Substitutions in a nanobody designed against a sigma-70 region 4 protein

The target is an RNA polymerase sigma-70 region 4 domain-containing protein from Senegalia massiliensis.

Target sequence: MEIINSINDLYKMLEIWEIRLQAYEEEKKAIEKLGKFGGPKEIGAVDYSQPRVSGGGGQLDFDETLSLLHRIENHISIHEDNIKNIKSKIKSIEDKVNEFEGIDYKVVYYRDIKGMTLQQIADKLNYSKRQIERISSRNKKCI

Starting nanobody, numbered sequentially rather than by an antibody scheme: DVQLVESGGGLVQPGGSLRLSCAASESIFGINAMAWYRQGPGEQRELVAVIRAMGSTNYADSVKGRFTISRDNAKNMVYLLMSNLRPEDTAVYYCNRINREPWGQGTQVTVSS

A model of the two together, with the target as the first chain:
């Protein structure tokens, strides 16, 4: 059952990268909500109540905000690429399970990775529930 | 090409409950994290709840303890059980993978005071 453990590890990695991506996307939205880049066209007194003096302070704050958003976008892009790669690896391994592995591996895969009930597995594989129960009982979860 | 069908919305009194359903194509559902979003009148679409392929969940603070997201990997279905509904929960609710085009038409939830 080493292939099932490898898939499980890849799903755990996928979750970690997705959580990180979500955090960056929330940070981006928070910065955009402050109105410096995604705010209304009209500038309210609050949005510019402390605008830069003519010495370029507003330009510097704008440049710093733009730089921060570009950094966040770069992180988002990197995380999206890593997520795509992890998903590709999972799909490649799942295709091998479906194509080359026997019924025992498929039952363990649907039980332990997809979280399906034995009845759902039976329906999906066109087996009786009794047959799936027997297969499941002879393939205990690895620790 | 890709299909997302939200359903289960309706009119409900404050304190009431609704269960939203989402049927997604295998290409959308697959191994993707799935989420519910909502959009109130004149507002941006906001993330409400996420459920990941292995079952872990996250919720917006405004709905924690009241909403429960779940998924059925065998049927490619995602659900949102909404309890103790408030007028501020009134919105069009959308199901999708995390922040990806295209979007479905959504299902309207209206909590009347």
């Amino acid at each position: 059952m080493e292939i099932i453990n490898s898939i499980n590890d890849l799903y755990k990695m996928l979750e970690i990268w997705e959580i990180r991506l979500q955090a960056y996307e929330e940070e981006k939205k928070a910065i955009e909500k402050l109105g410096k880049f995604g705010g209304p066209k009209e500038i309210g007194a609050v949005d510019y109540s402390q605008p830069r003096v003519s010495g370029g302070g507003g330009q510097l704050d704008f440049d710093e905000t733009l730089s921060l958003l570009h950094r966040i976008e770069n992180h988002i892009s990197i995380h999206e690429d890593n997520i795509k790669n992890i998903k590709s690896k999972i799909k490649s391994i799942e295709d091998k399970v479906n194509e080359f592995e026997g019924i025992d591996y498929k039952v363990v895969y649907y039980r332990d990775i997809k979280g399906m009930t034995l009845q759902q597995i039976a329906d999906k594989l066109n087996y009786s529930k009794r047959q799936i129960e027997r297969i499941s009982s002879r393939n205990k979860k690895c620790i | 090409d890709v299909q997302l069908v939200e359903s289960g919305g309706g009119l409900v009194q404050p304190g009431g409950s609704l269960r939203l359903s989402c049927a997604a194509s295998e290409s959308i559902f697959g191994i993707n994290a799935m989420a519910w979003y909502r959009q109130g009148p004149g507002e941006q679409r906001e993330l409400v709840a996420v459920i990941r392929a292995m079952g872990s969940t996250n919720y917006a603070d405004s709905v924690k303890g009241r909403f429960t997201i779940s998924r059925d990997n065998a049927k490619n279905m995602v659900y949102l059980l909404m309890s103790n509904l408030r007028p501020e929960d009134t919105a069009v609710y959308y199901c999708n993978r995390i922040n990806r085009e295209p979007w479905g038409q959504g299902t309207q939830v209206t909590v009347s005071s």

All structures and all effects of sequence changes described here are computed, not measured.

1. What happens when R52F puts an aromatic ring in the binder's CDR2? Prediction: the substitution is advantageous. Arg52 lies against the target's helical residues Glu15, Glu18 and Ile19, with a salt bridge to Glu18 and a hydrogen bond to Gln22. Phe52 gives up both polar bonds but covers the same three residues, probably suiting Ile19 and the hydrocarbon stems of the glutamates. Elsewhere, binder Ile31 reaches target Leu14 and the backbone of binder Ala33 bonds to Glu18, while binder Ala74 leaves target Met116 and Gln120. This mutant becomes the working design.

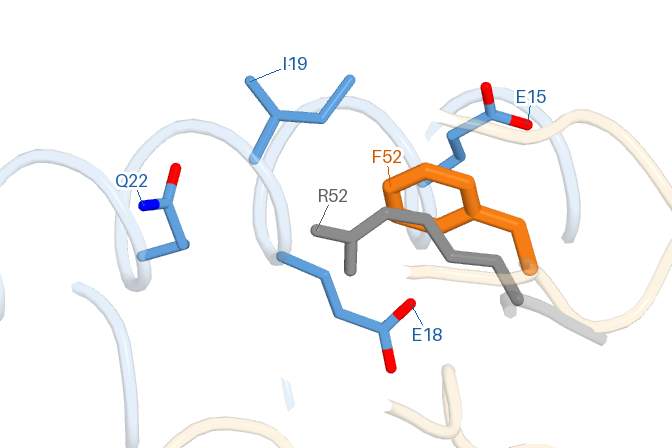
R52F with target Glu15, Glu18, Ile19 and Gln22, showing the old side chain in gray, the new one in orange and target residues in blue. Each close-up shows one of several predicted models, with close polar atoms joined by dashes; a bond that most other predictions lack is treated as absent in the text.

2. How does the binder respond to I31L in CDR1? Prediction: binding is reduced. Ile31 nestles against the target's Tyr11, Leu14, Lys87 and Ile90, and leucine keeps all but Leu14. The two side chains are isomers, so the position of the branch seems to matter here. Ile31 stays.

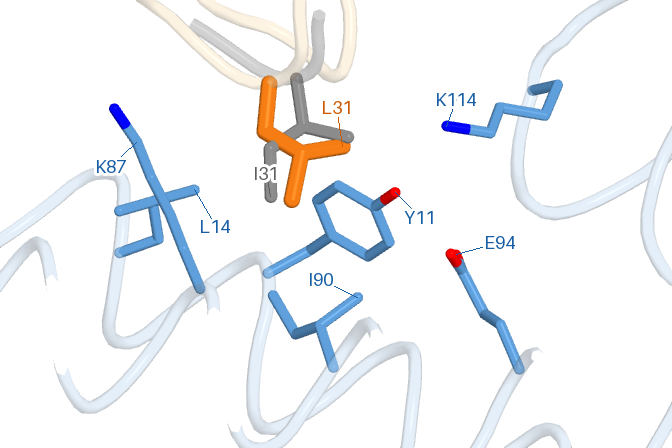
I31L with target Tyr11, Leu14, Lys87, Ile90, Glu94 and Lys114.

3. What does a larger side chain, I31F, do at the same position? Prediction: it is damaging. Phe31 keeps the target's Tyr11, Lys87 and Ile90 and extends to Lys91, but misses Leu14. The backbone hydrogen bond from binder Ala33 to target Glu18 also disappears, suggesting that the ring shifts how CDR1 sits.

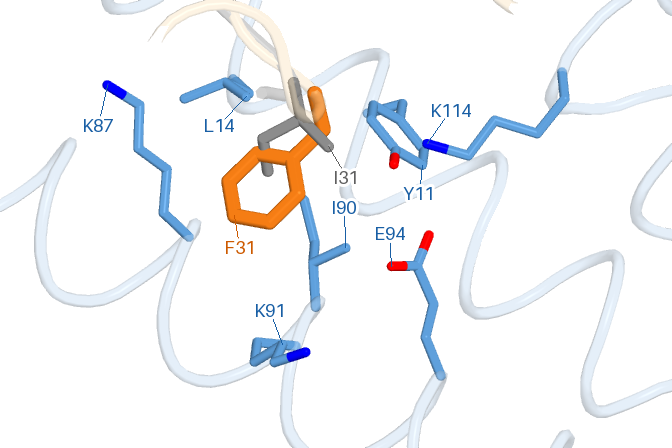
I31F with target Tyr11, Leu14, Lys87, Ile90, Lys91, Glu94 and Lys114.

4. How does F52V, a smaller hydrophobic residue in CDR2, compare with the working design? Prediction: it is expected to reduce affinity sharply. The mutant has no reliable placement on the target. Valine is probably too short to span the target's Glu15, Glu18 and Ile19 as the ring does.

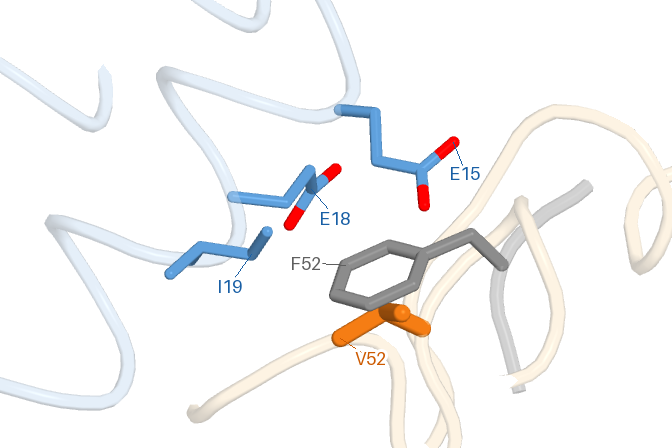
F52V with target Glu15, Glu18 and Ile19.

5. What follows from N32Y in CDR1? Prediction: binding is greatly reduced. The binder's Asn32 forms a hydrogen bond with target Lys87, whereas the tyrosine mutant yields no dependable complex. Tyrosine can also form hydrogen bonds, but its hydroxyl lies much farther from the backbone and may be unable to replace the compact amide.

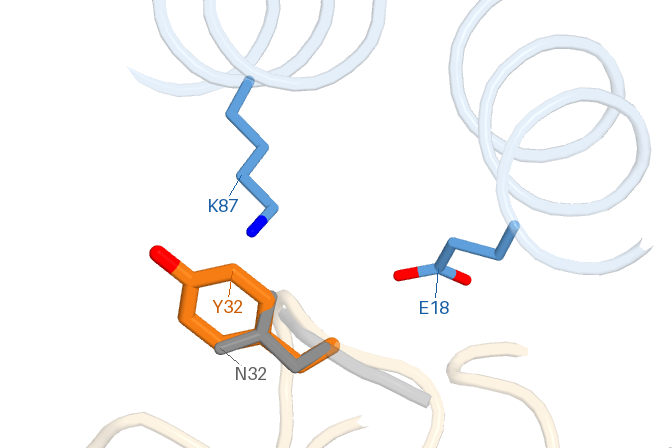
N32Y laid onto the earlier design's pose, with target Glu18 and Lys87.

6. What is the effect of S56F in CDR2? Prediction: the substitution is highly damaging. The binder's Ser56 is hydrogen-bonded to target Glu15, and with phenylalanine the binding arrangement becomes uncertain. A plausible reason is that the ring removes the carboxylate's partner and puts nonpolar bulk beside its charge.

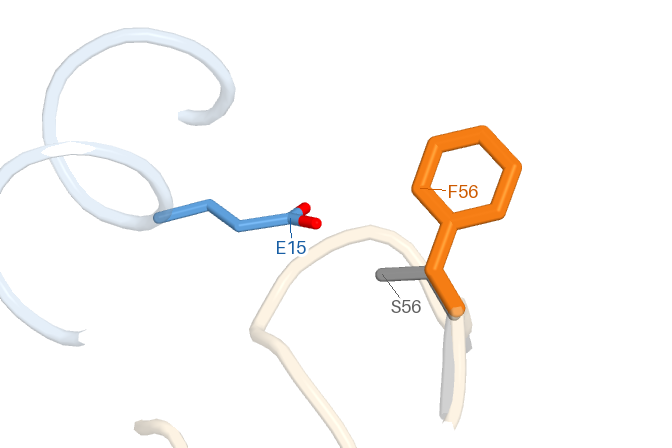
S56F laid onto the earlier design's pose, with target Glu15.

7. How does A33M, which lengthens a CDR1 side chain, fare? Prediction: a large loss of affinity is expected. The binder's Ala33 rests on target Glu18 and bonds to it through the backbone. No convincing complex emerges with methionine. A backbone that comes so close to the target probably leaves little room for a long side chain.

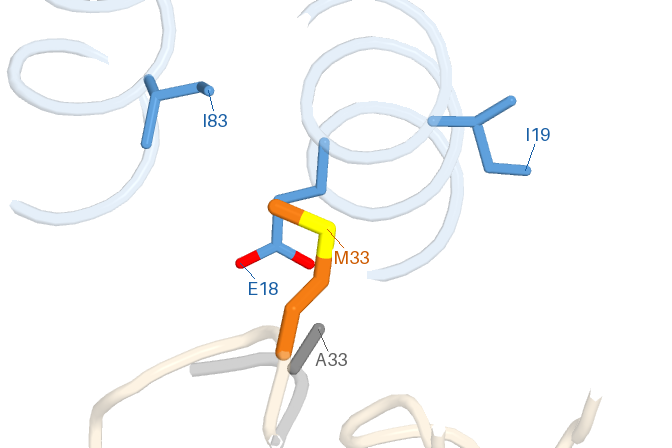
A33M laid onto the earlier design's pose, with target Glu18, Ile19 and Ile83.

8. What about an acidic residue there, A33E? Prediction: it is strongly damaging. Again the mutant cannot be placed reliably. Glutamate adds length where alanine sits against target Glu18, and repulsion between the two carboxylates could compound the crowding.

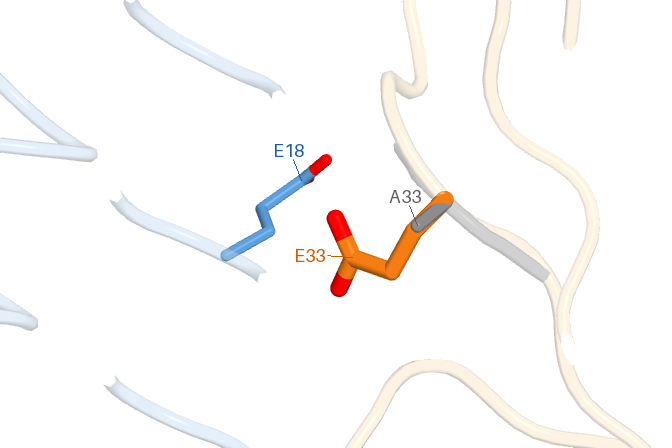
A33E laid onto the earlier design's pose, with target Glu18.

9. What does M54E do in CDR2? Prediction: binding is much reduced. The binder's Met54 leans on the ring of target Tyr11, and the mutant finds no well-defined position. Glutamate replaces a flexible nonpolar surface with a charge that is costly to bury, and the target's acidic Glu15 and Asp112 nearby may repel it.

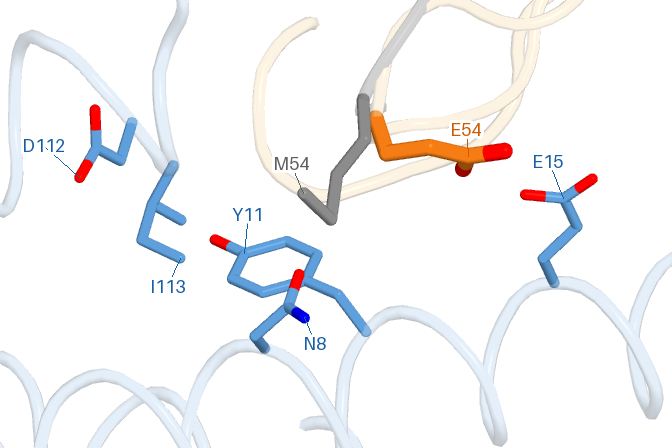
M54E laid onto the earlier design's pose, with target Asn8, Tyr11, Glu15, Asp112 and Ile113.

10. How does removing a CDR3 charge with R100L affect the binder? Prediction: it is tolerated, with binding essentially unchanged. Arg100 forms a salt bridge with target Glu80 in the starting design but only grazes it in the working design, and Leu100 makes no persistent contact. Binder Ala74 regains target Met116 and Gln120, while binder Ile31 loses target Leu14. Position 100 appears to contribute little at this stage, and the working design keeps its arginine.

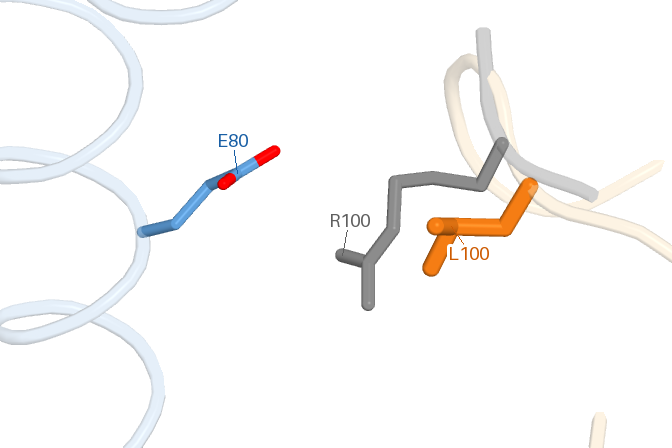
R100L with target Glu80.

11. What happens when F52K returns a positive charge to position 52? Prediction: affinity is expected to fall steeply. The mutant has no trustworthy fit, although lysine might seem a natural partner for the target's Glu15 and Glu18. Since the original arginine does support a complex, charge alone seems insufficient. Arginine and phenylalanine both end in a broad, flat group that lysine lacks.

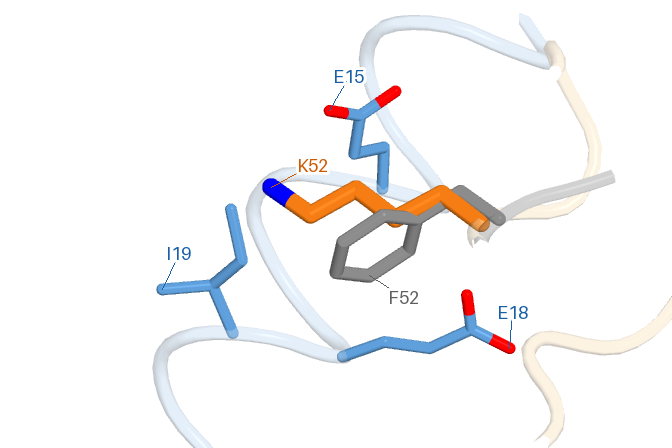
F52K laid onto the earlier design's pose, with target Glu15, Glu18 and Ile19.

12. How does I31T, a smaller, polar residue in CDR1, perform? Prediction: binding is reduced. Threonine branches at the same carbon as isoleucine but touches only target Tyr11, losing Leu14, Lys87 and Ile90. Binder Ala74 picks up target Met116 without making up the difference. Position 31 seems to need nonpolar reach as well as the right branching.

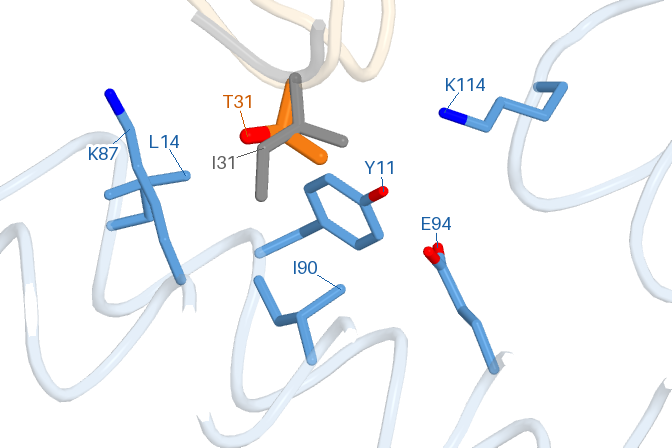
I31T with target Tyr11, Leu14, Lys87, Ile90, Glu94 and Lys114.

13. What does an amide, F52N, bring to CDR2? Prediction: the substitution is severely damaging. No clear binding arrangement remains. Asparagine could in principle bond to a glutamate, but like valine it is short, and probably cannot cover the target's Glu15, Glu18 and Ile19.

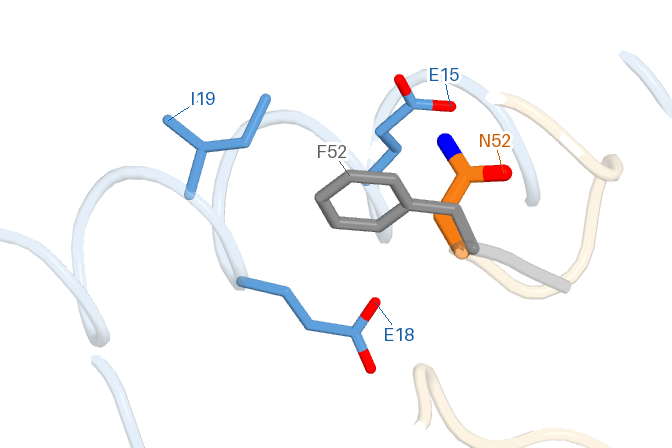
F52N laid onto the earlier design's pose, with target Glu15, Glu18 and Ile19.

14. How does the isomer swap I98L play out in CDR3? Prediction: it is expected to enhance affinity. Leu98 touches the target's Glu18 and Gln22, just as Ile98 does. Elsewhere, binder Ile31 loses target Leu14, binder Ala33 loses its bond to Glu18, and the framework's Leu47 leaves Gln22. The contacts do not explain the gain, and they caution against reading too much into any one lost contact. I98L joins R52F in the working design.

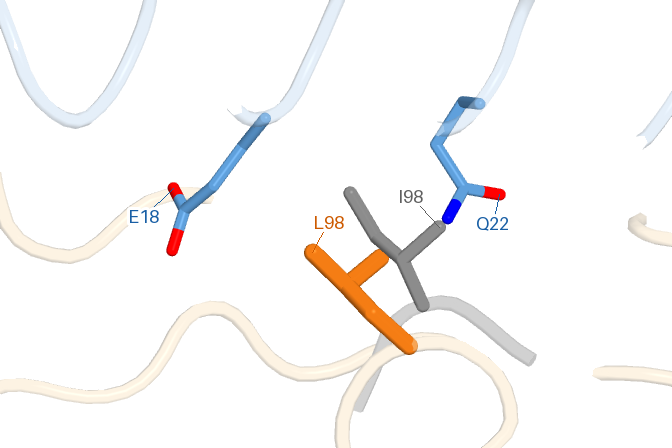
I98L with target Glu18 and Gln22.

15. What is the result of N32W in CDR1? Prediction: binding is reduced. Trp32 lies against target Lys87 but lacks the hydrogen bond that Asn32 makes to it. Both aromatic residues tried here lose to asparagine, suggesting a preference for a small polar partner. Size alone cannot be the reason, since the smaller tyrosine costs more, albeit in an earlier working design.

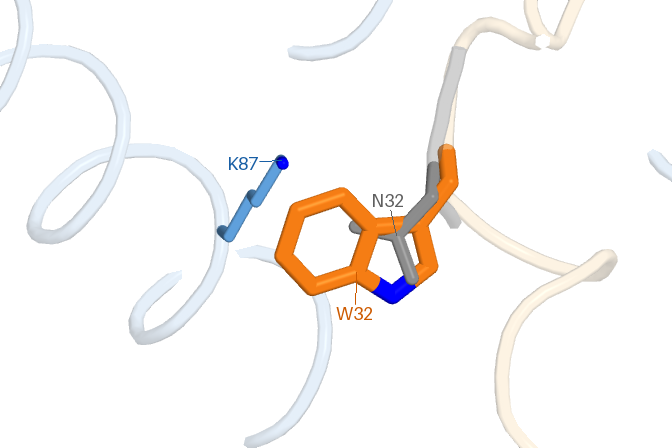
N32W with target Lys87.

16. How does a basic residue, A33R, fare in CDR1? Prediction: it is very damaging. Binder Ala33 now only brushes target Glu18, yet the arginine mutant gives no credible complex, despite a charge that complements the glutamate. With neutral, acidic and basic replacements all faring badly, lack of space is the likeliest common cause.

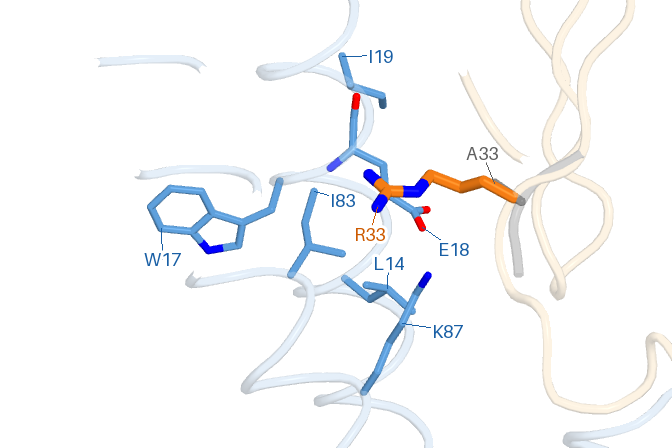
A33R laid onto the earlier design's pose, with target Leu14, Trp17, Glu18, Ile19, Ile83 and Lys87.

17. What happens when G55R adds a long, charged side chain to CDR2? Prediction: binding is greatly improved. Gly55 has no lasting contact with the target. Arg55 forms hydrogen bonds to the backbone of target Asp112, Ile113 and Lys114 and rests against Gly115, where a helix gives way to a loop. Such a helix end typically exposes carbonyl oxygens, which probably suit arginine's positive charge and hydrogen-bond donors. Binder Ile31 regains target Leu14, Ala33 recovers its bond to Glu18, and the framework's Asn73 settles against Lys114, although binder Leu98 loses Gln22. G55R is carried forward.

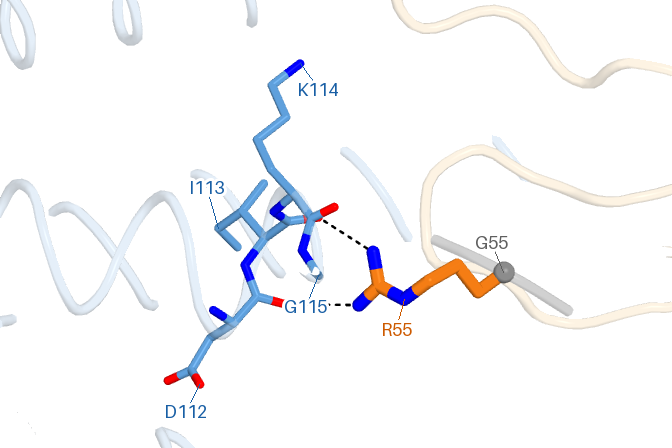
G55R with target Asp112, Ile113, Lys114 and Gly115.

The best design overall combines R52F, G55R and I98L. Its modelled interface is confident, and its predicted binding is far better than that of the starting nanobody.

Final sequence: DVQLVESGGGLVQPGGSLRLSCAASESIFGINAMAWYRQGPGEQRELVAVIFAMRSTNYADSVKGRFTISRDNAKNMVYLLMSNLRPEDTAVYYCNRLNREPWGQGTQVTVSS

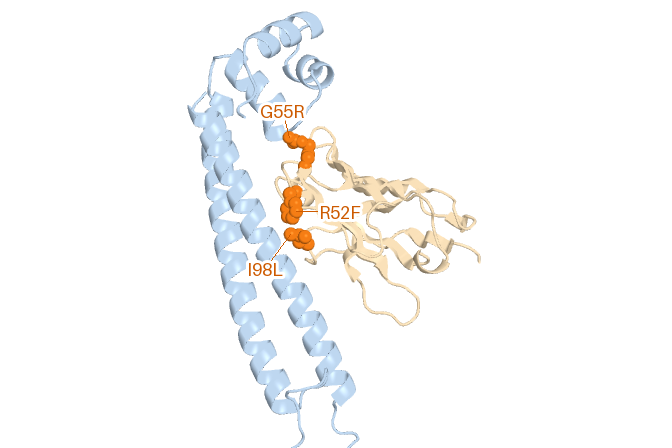
The whole final complex, with the target in pale blue, the binder in pale orange and side chains that differ from the start as orange spheres.

What does this target want from a binder? In CDR2, the predictions favor a broad, flat side chain at position 52 over the target's Glu15, Glu18 and Ile19, with phenylalanine ahead of arginine. They favor arginine at 55 to reach the backbone of target Asp112 to Lys114. Beside these, they support keeping nonpolar Met54 against target Tyr11 and small, polar Ser56 bonded to Glu15, although only one alternative is tested at each.

In CDR1, they favor isoleucine at 31 against the target's Tyr11, Leu14, Lys87 and Ile90, asparagine at 32 as a partner for Lys87, and alanine at 33, whose backbone bonds to Glu18. In CDR3, leucine is preferred to isoleucine at 98. Position 100 tolerates leucine in an earlier design, though Arg100 forms salt bridges with target Glu25 and Glu80 in the final model. Framework residues, including Leu47 on target Gln22 and Asp72 to Ala74 near Lys114, Met116 and Gln120, add contacts whose importance is untested.

The predictions argue against short side chains or lysine at 52, long ones at 33, aromatic rings at 31, 32 or 56, and glutamate at 54. Around the target's Glu15 and Glu18, they favor a side chain that fits the space over one that merely carries the opposite charge.